# Shaping a minibinder for a MoaD/ThiS family protein

The target is a MoaD/ThiS family protein from Chloroflexota, or possibly one domain of it. Its binding site spans β-strands, neighbouring helices and loops, and a stretch near the C-terminus.

Target sequence: MAISVKLFMTLVPLSKSKKSNLSVDWFDGITAQHILEAEEFSEQDQEAIAVVINSVQAQPDDPLNDGDEVDLLVNLQGGSARQ

Starting binder, a helical protein of 68 residues: SERMRYLALVPRLFSEVNNYYKGKASEKKRLKAIEILDNKLAKMSVKEIEEKGEEAVKEAIKEFDKLQ

Modelled complex:
């Protein structure tokens, strides 16, 4: 029972593991916030990180299911120049 | 610091790719296009991103268009 996690390459240098692809054991109640904490992202970095679950933008406290695919990347909203 | 500039530059460039495809491609496809840019930026220094980041955006768009 596992969650597939991908850190986008620009995020990898900021992570503890320095790995782009992780397999995280699923347990009832696991969220992306647990994964961010396990990779030791600071609270400030976490504010700049977008969570995508199965190709859909999500929240760090959304529950994860067995077999979910999670992408973590630097948040697009911080870089928008014009609407 | 370099970390702060990096965290300001990368999302701006990601946003340019996303905006290019807004109304043209689904969110899933836009994320794939951003991933191409991500791989390019990860190989660049902060100074290179400041100087050539817009070129990397154009290259990522060109590469994604070939895959469609």
């Amino acid at each position: 029972m596992a969650i597939s996690v991908k850190l986008f390459m620009t995020l990898v240098p900021l992570s503890k593991s320095k790995k782009s692809n992780l397999s995280v054991d699923w347990f009832d109640g696991i969220t992306a916030q647990h994964i961010l904490e396990a990779e030791e992202f600071s609270e400030q970095d976490q504010e700049a990180i977008a969570v995508v679950i199965n190709s859909v933008q999500a929240q760090p406290d959304d529950p994860l299911n067995d077999g979910d695919e999670v992408d973590l990347l630097v948040n697009l909203q911080g870089g928008s120049a014009r609407q | 610091s370099e970390r702060m500039r990096y965290l300001a530059l990368v999302p701006r460039l990601f946003s340019e790719v996303n905006n290019y495809y807004k109304g043209k491609a689904s969110e899933k496809k836009r994320l794939k296009a951003i991933e191409i840019l991500d791989n390019k930026l990860a190989k660049m220094s902060v100074k290179e991103i400041e100087e050539k980041g817009e070129e990397a955006v154009k290259e990522a768009i060109k590469e994604f268009d070939k895959l469609q």

All structures and binding effects described here are computed, and none is measured.

At the outset, binder helix 1 lies against the target's Thr10, Leu14, Asp45, Leu73, Val74 and Leu76. Helix 2 meets the target's Lys6, Phe8, Met9, Thr10, Ser55 and Leu76. Each step makes one swap in the binder, working from the best design so far.

## Helix 2 and the surface around target Phe8

Step 1 is Glu35→Asp. The glutamate forms a salt bridge with target Lys6 and rests against target Phe8. Predicted affinity rises relative to the starting design, and the swap is kept. Aspartate has the same partners, so the contacts alone do not explain the gain; its shorter chain may lose less freedom on forming the bridge.

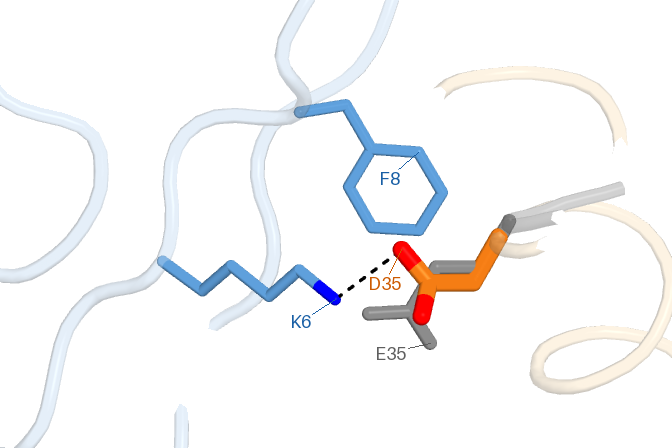
Glu35→Asp beside target Lys6 and Phe8, with the old side chain in gray, the new one in orange and target residues in blue. Throughout, dashed lines are the polar contacts of just the one model drawn; only those that persist from model to model count as bonds in the text.

Step 2 is Asp38→Pro. The aspartate lies against target Phe8 and Met9, and hydrogen-bonds to the target's Thr10 side chain and Met9 and Thr10 backbone. This variant should come out far behind the best design so far, and it is dropped. No reliable bound arrangement emerges. Proline cannot replace those hydrogen bonds and may also distort the helix.

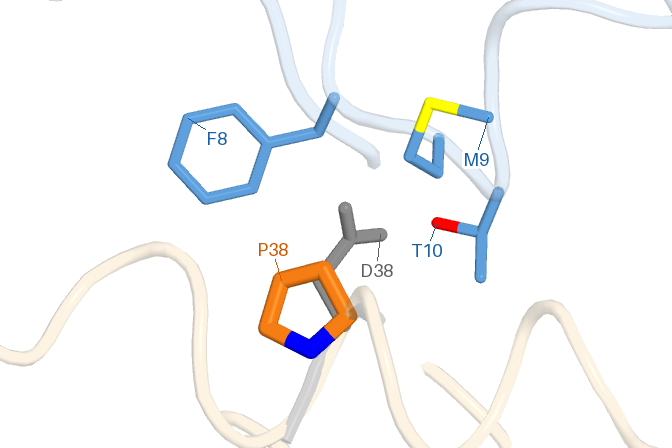
Asp38→Pro laid onto the earlier design's pose, with target Phe8, Met9 and Thr10.

Step 3, Leu31→Ala, shortens a side chain that touches target Phe8 and Asp71. Against the best design so far, modelled binding is much weaker, so leucine stays. Alanine makes no lasting contact, and the binder shifts. Helix 1 gains contacts with target Gln44 and Leu14, while helix 2 loses those with target Ser55 and Leu76 and the bridge to target Lys6. Leucine's bulk probably seats helix 2.

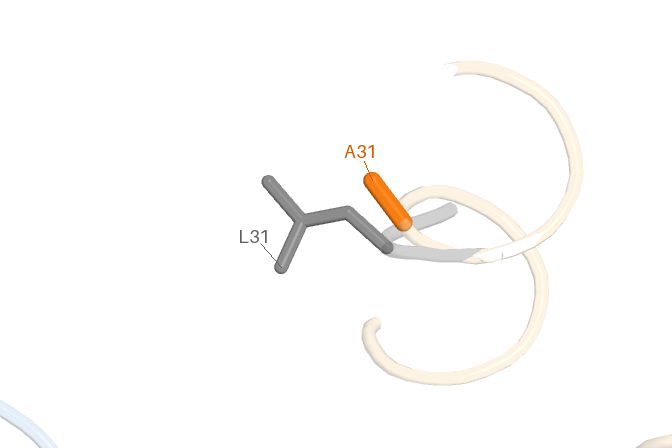
Leu31→Ala with the old binder laid onto the new pose and no target residue near enough to draw.

Step 4, Asp38→Leu, returns to the residue hydrogen-bonded to target Met9 and Thr10. The mutant is expected to bind far less avidly than the best design so far and is discarded. It finds no convincing placement on the target. Because leucine suits helices well, the missing polar group is a likelier cause than helix distortion.

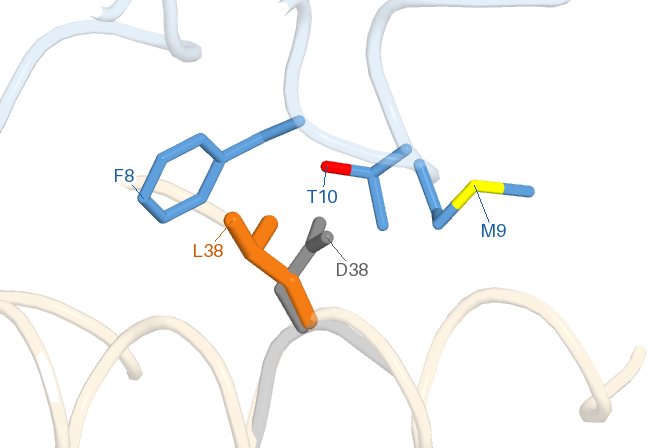
Asp38→Leu laid onto the earlier design's pose, with target Phe8, Met9 and Thr10.

## Along the target's strands and the Met9 patch

Step 5 is Glu27→Val, where the glutamate only grazes target Ser55, Val56 and Gln57. With valine introduced, the modelled complex is about as tight as before, and the swap is not kept. Valine merely brushes target Ser55, and binder Leu31 loses contact with target Phe8. Neither residue at position 27 seems to contribute much.

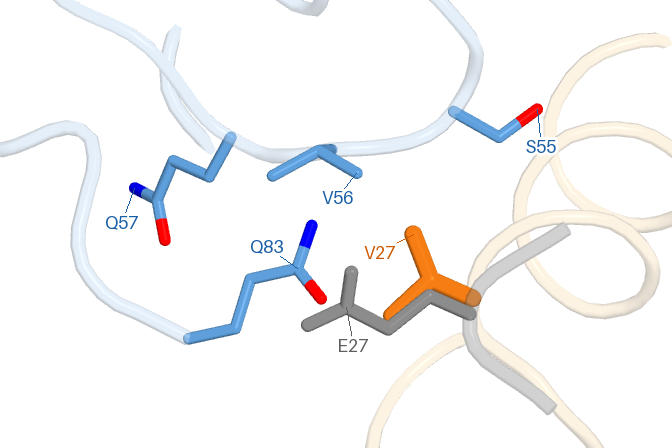
Glu27→Val with target Ser55, Val56, Gln57 and Gln83.

Step 6, Phe14→Ser, replaces a helix 1 ring that lies on target Leu73 and Leu76. Predicted affinity stays about level, and phenylalanine remains. Serine scarcely reaches target Leu76. Binder Tyr6 loses its hydrogen bond to the target's Thr10 backbone, and binder Asp38 leans on target Thr10 in place of Met9. The ring appears to matter less than its contacts suggest.

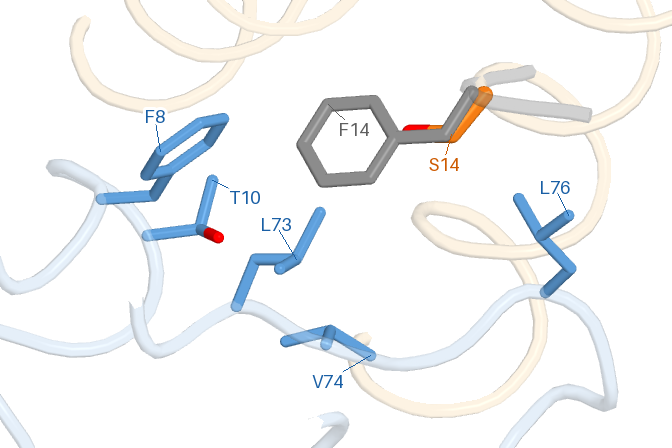
Phe14→Ser with target Phe8, Thr10, Leu73, Val74 and Leu76.

Step 7 is Asp38→Ile, at the aspartate that meets target Phe8, Met9 and Thr10. It is predicted to finish far behind the best design so far, so aspartate is retained. The binder again cannot be placed with confidence. The likely reason is that a carboxylate can accept hydrogen bonds at the start of this target helix, whereas a hydrocarbon cannot.

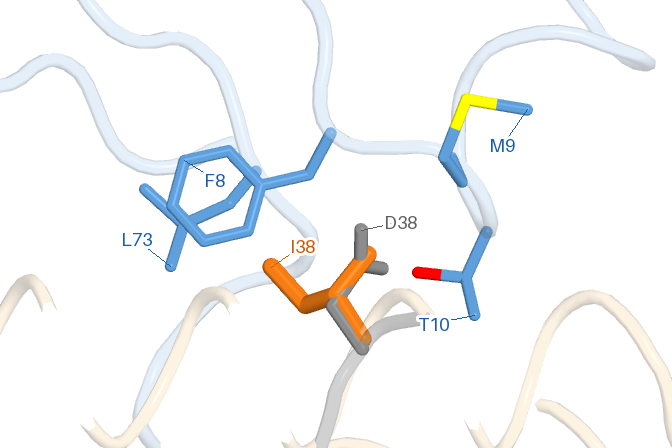
Asp38→Ile laid onto the earlier design's pose, with target Phe8, Met9, Thr10 and Leu73.

Step 8, Ala42→Met, lengthens a helix 2 residue that touches target Met9. Compared with the best design so far, computed binding is weaker, and alanine stays. Methionine touches the same residue and finds no new partner, so it may add crowding or a flexibility cost with no return.

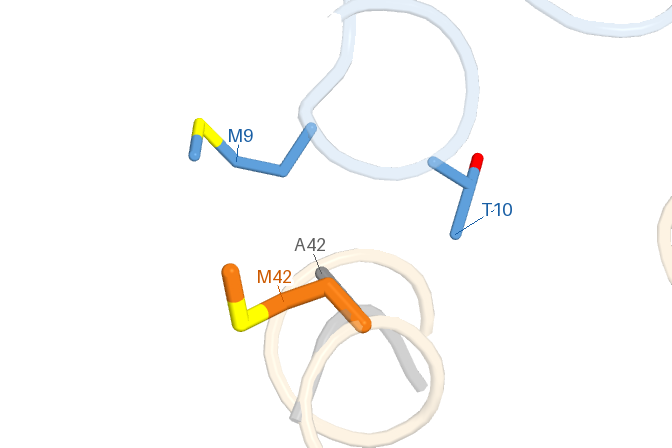
Ala42→Met with target Met9 and Thr10.

Step 9 is Glu27→Phe, at the glutamate that skims target Ser55, Val56 and Gln57. The mutant is predicted to bind far more avidly than the best design so far, and the swap is carried forward. The ring settles against target Val52, Ser55 and Gln57, and binder Phe14 gains contact with target Val74. Phenylalanine probably buries a surface that glutamate and valine leave exposed.

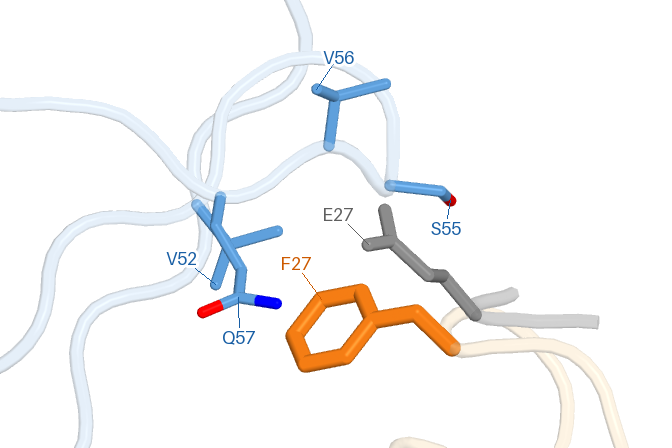
Glu27→Phe with target Val52, Ser55, Val56 and Gln57.

Step 10 is Phe14→Lys; this ring now touches target Leu73, Val74 and Leu76. With lysine in place, the complex is predicted to be about as tight, and phenylalanine is retained. Lysine lies along target Leu76 and hydrogen-bonds to the target's Val74 backbone. Binder Ser15 bonds to the target's Leu76 backbone, while contacts around target Met9 and Thr10 rearrange. The position seems tolerant of very different chemistry.

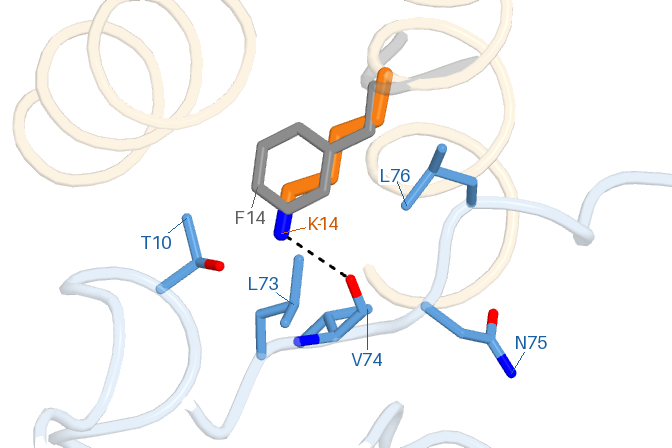
Phe14→Lys with target Thr10 and Leu73 through Leu76.

## Helix 3 and the contact at target Ser55

Step 11, Ala60→Val, alters a helix 3 residue with no persistent target contact. Predicted affinity falls, and the swap is dropped. Valine makes no steady contact either, so the interface offers no explanation. A β-branched side chain, which forks next to the backbone, may suit the binder's own fold less well.

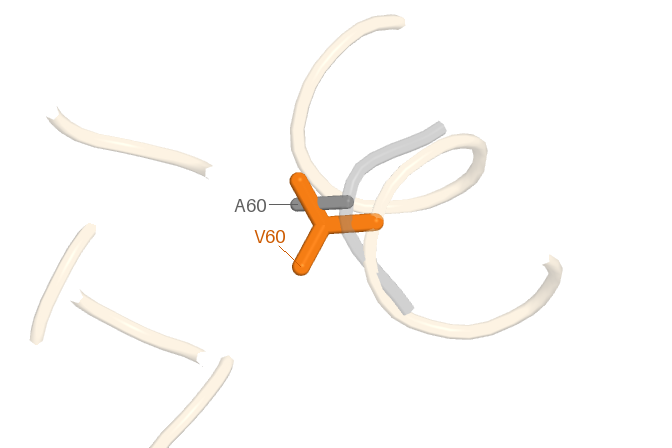
Ala60→Val, with no target residue near enough to draw.

Step 12 is Phe27→Ile, replacing the ring on target Val52, Ser55 and Gln57. This variant should come out far behind the best design so far, so phenylalanine stays. Isoleucine only grazes target Ser55. Binder Leu31 loses target Phe8 and Leu73, and binder Pro11 loses target Gln77. Hydrophobicity alone seems insufficient: isoleucine, like valine, is β-branched and may hold its bulk too near the helix.

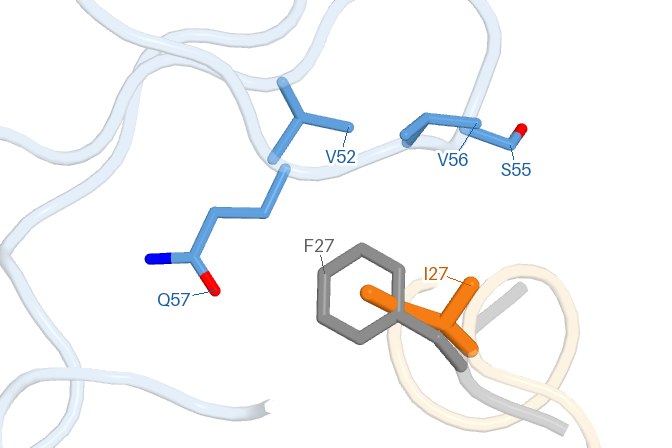
Phe27→Ile with target Val52, Ser55, Val56 and Gln57.

## The helix 1 face and the near end of helix 2

Step 13 is Arg3→Tyr. The arginine touches target Leu14 and forms a salt bridge with target Asp45. Against the best design so far, predicted binding is roughly equivalent, and arginine remains. Tyrosine holds no steady contact, while binder Leu31 picks up target Asp71. The bridge probably adds little, as is common for charge pairs exposed to water.

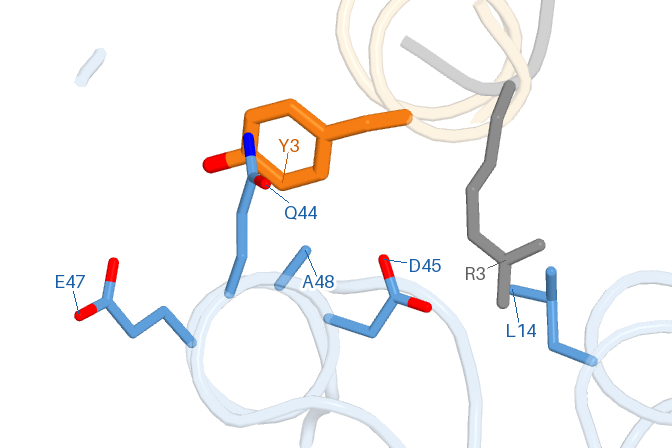
Arg3→Tyr with target Leu14, Gln44, Asp45, Glu47 and Ala48.

Step 14, Leu7→Tyr, changes a residue lying against target Leu14 and Val74. The mutant is expected to bind much as the best design so far does, and it is not adopted. Tyrosine keeps those partners, reaches target Ala48 and Asp45, and hydrogen-bonds to the latter. Binder Ala42 gains contact with target Thr10 as binder Val10 loses it. The cost of stripping water from the polar groups may offset the new bond.

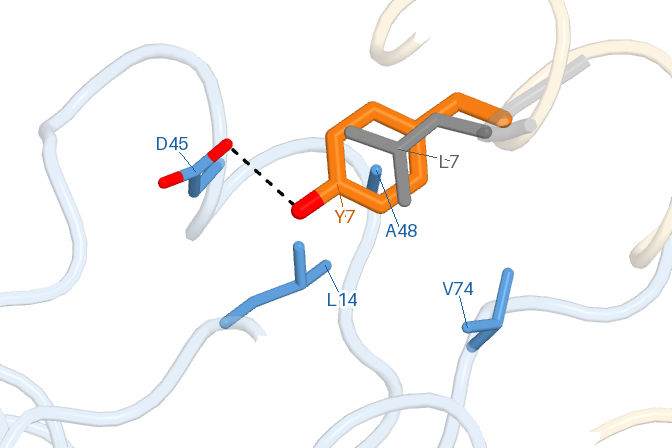
Leu7→Tyr with target Leu14, Asp45, Ala48 and Val74.

Step 15 is Pro11→Gln, where proline touches target Val74, Gln77 and Gly78. When glutamine is introduced, the modelled complex is tighter, and the swap is kept. Glutamine lies against target Asn75 and Gly79 and hydrogen-bonds to the target's Gln77 backbone. Binder Tyr6, Leu7 and Phe27 gain target Leu14, Ala48 and Leu76, respectively. The amide plausibly suits the accessible backbone of this glycine-rich stretch, and removing proline may also steady helix 1.

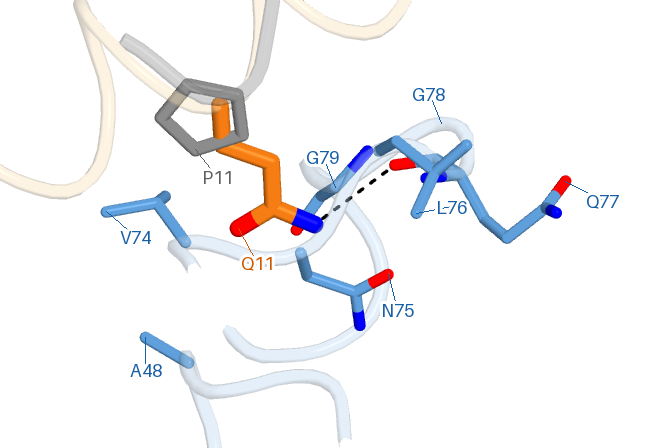
Pro11→Gln with target Ala48 and Val74 through Gly79.

Step 16 is Tyr6→Trp. The tyrosine touches target Thr10 and Leu14 and hydrogen-bonds to that threonine's backbone. Computed affinity stays about level, so tyrosine remains. Tryptophan only rests against target Thr10, which suggests that the hydrogen bond is dispensable or that the larger ring compensates.

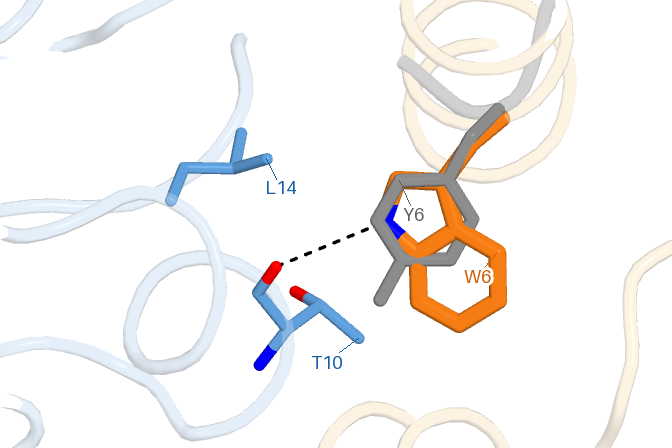
Tyr6→Trp with target Thr10 and Leu14.

Step 17 is Phe27→Leu, with the ring now touching target Val52, Ser55, Gln57 and Leu76. The variant should come out about level with the best design so far, and phenylalanine stays. Leucine rests on target Val56 and Gln57. Binder Ser15 gains target Gln77, and binder Ile34 replaces binder Leu31 against target Phe8. An aromatic ring seems unnecessary, perhaps because leucine branches farther out than isoleucine and still reaches the surface.

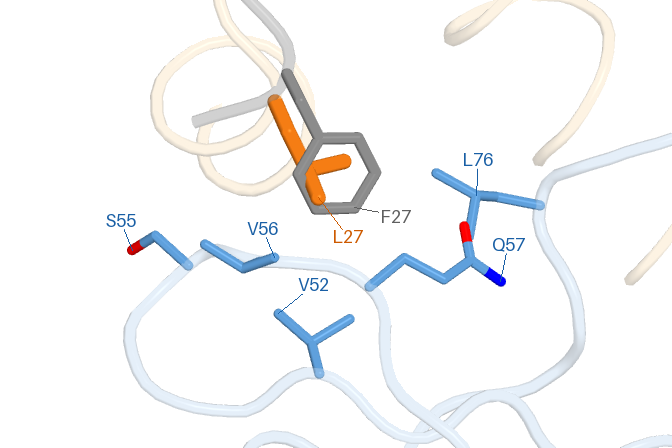
Phe27→Leu with target Val52, Ser55, Val56, Gln57 and Leu76.

## The interface as a whole

The best design overall is Glu35→Asp + Glu27→Phe + Pro11→Gln. It is predicted to bind far better than the starting design, and its interface is modelled with confidence.

Final sequence: SERMRYLALVQRLFSEVNNYYKGKASFKKRLKAIDILDNKLAKMSVKEIEEKGEEAVKEAIKEFDKLQ

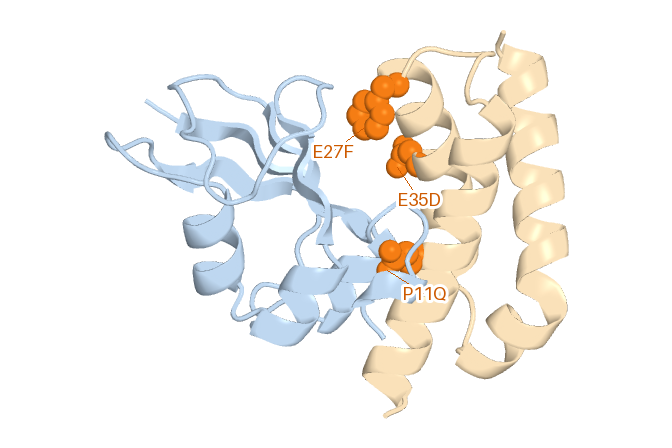
The final complex, with the target in pale blue, the binder in pale orange and the changed binder side chains Gln11, Phe27 and Asp35 as orange spheres.

The predictions favor a binder anchored through helix 2. They call for aspartate at position 38, hydrogen-bonded to target Met9 and Thr10, and leucine at 31, against target Phe8, Val52 and Leu73. Position 27 does best with a hydrophobic side chain that reaches the surface around target Gln57, either phenylalanine or leucine. At 35, aspartate is preferred to glutamate opposite target Lys6.

On helix 1, they favor glutamine over proline at position 11, where it can bond to backbone in the target's C-terminal stretch. Binder positions 3, 6, 7 and 14 tolerate the single swaps tried without a clear gain. The changes to avoid, by these predictions, are nonpolar residues at 38, alanine at 31, glutamate or β-branched residues at 27, methionine at 42 and valine at 60.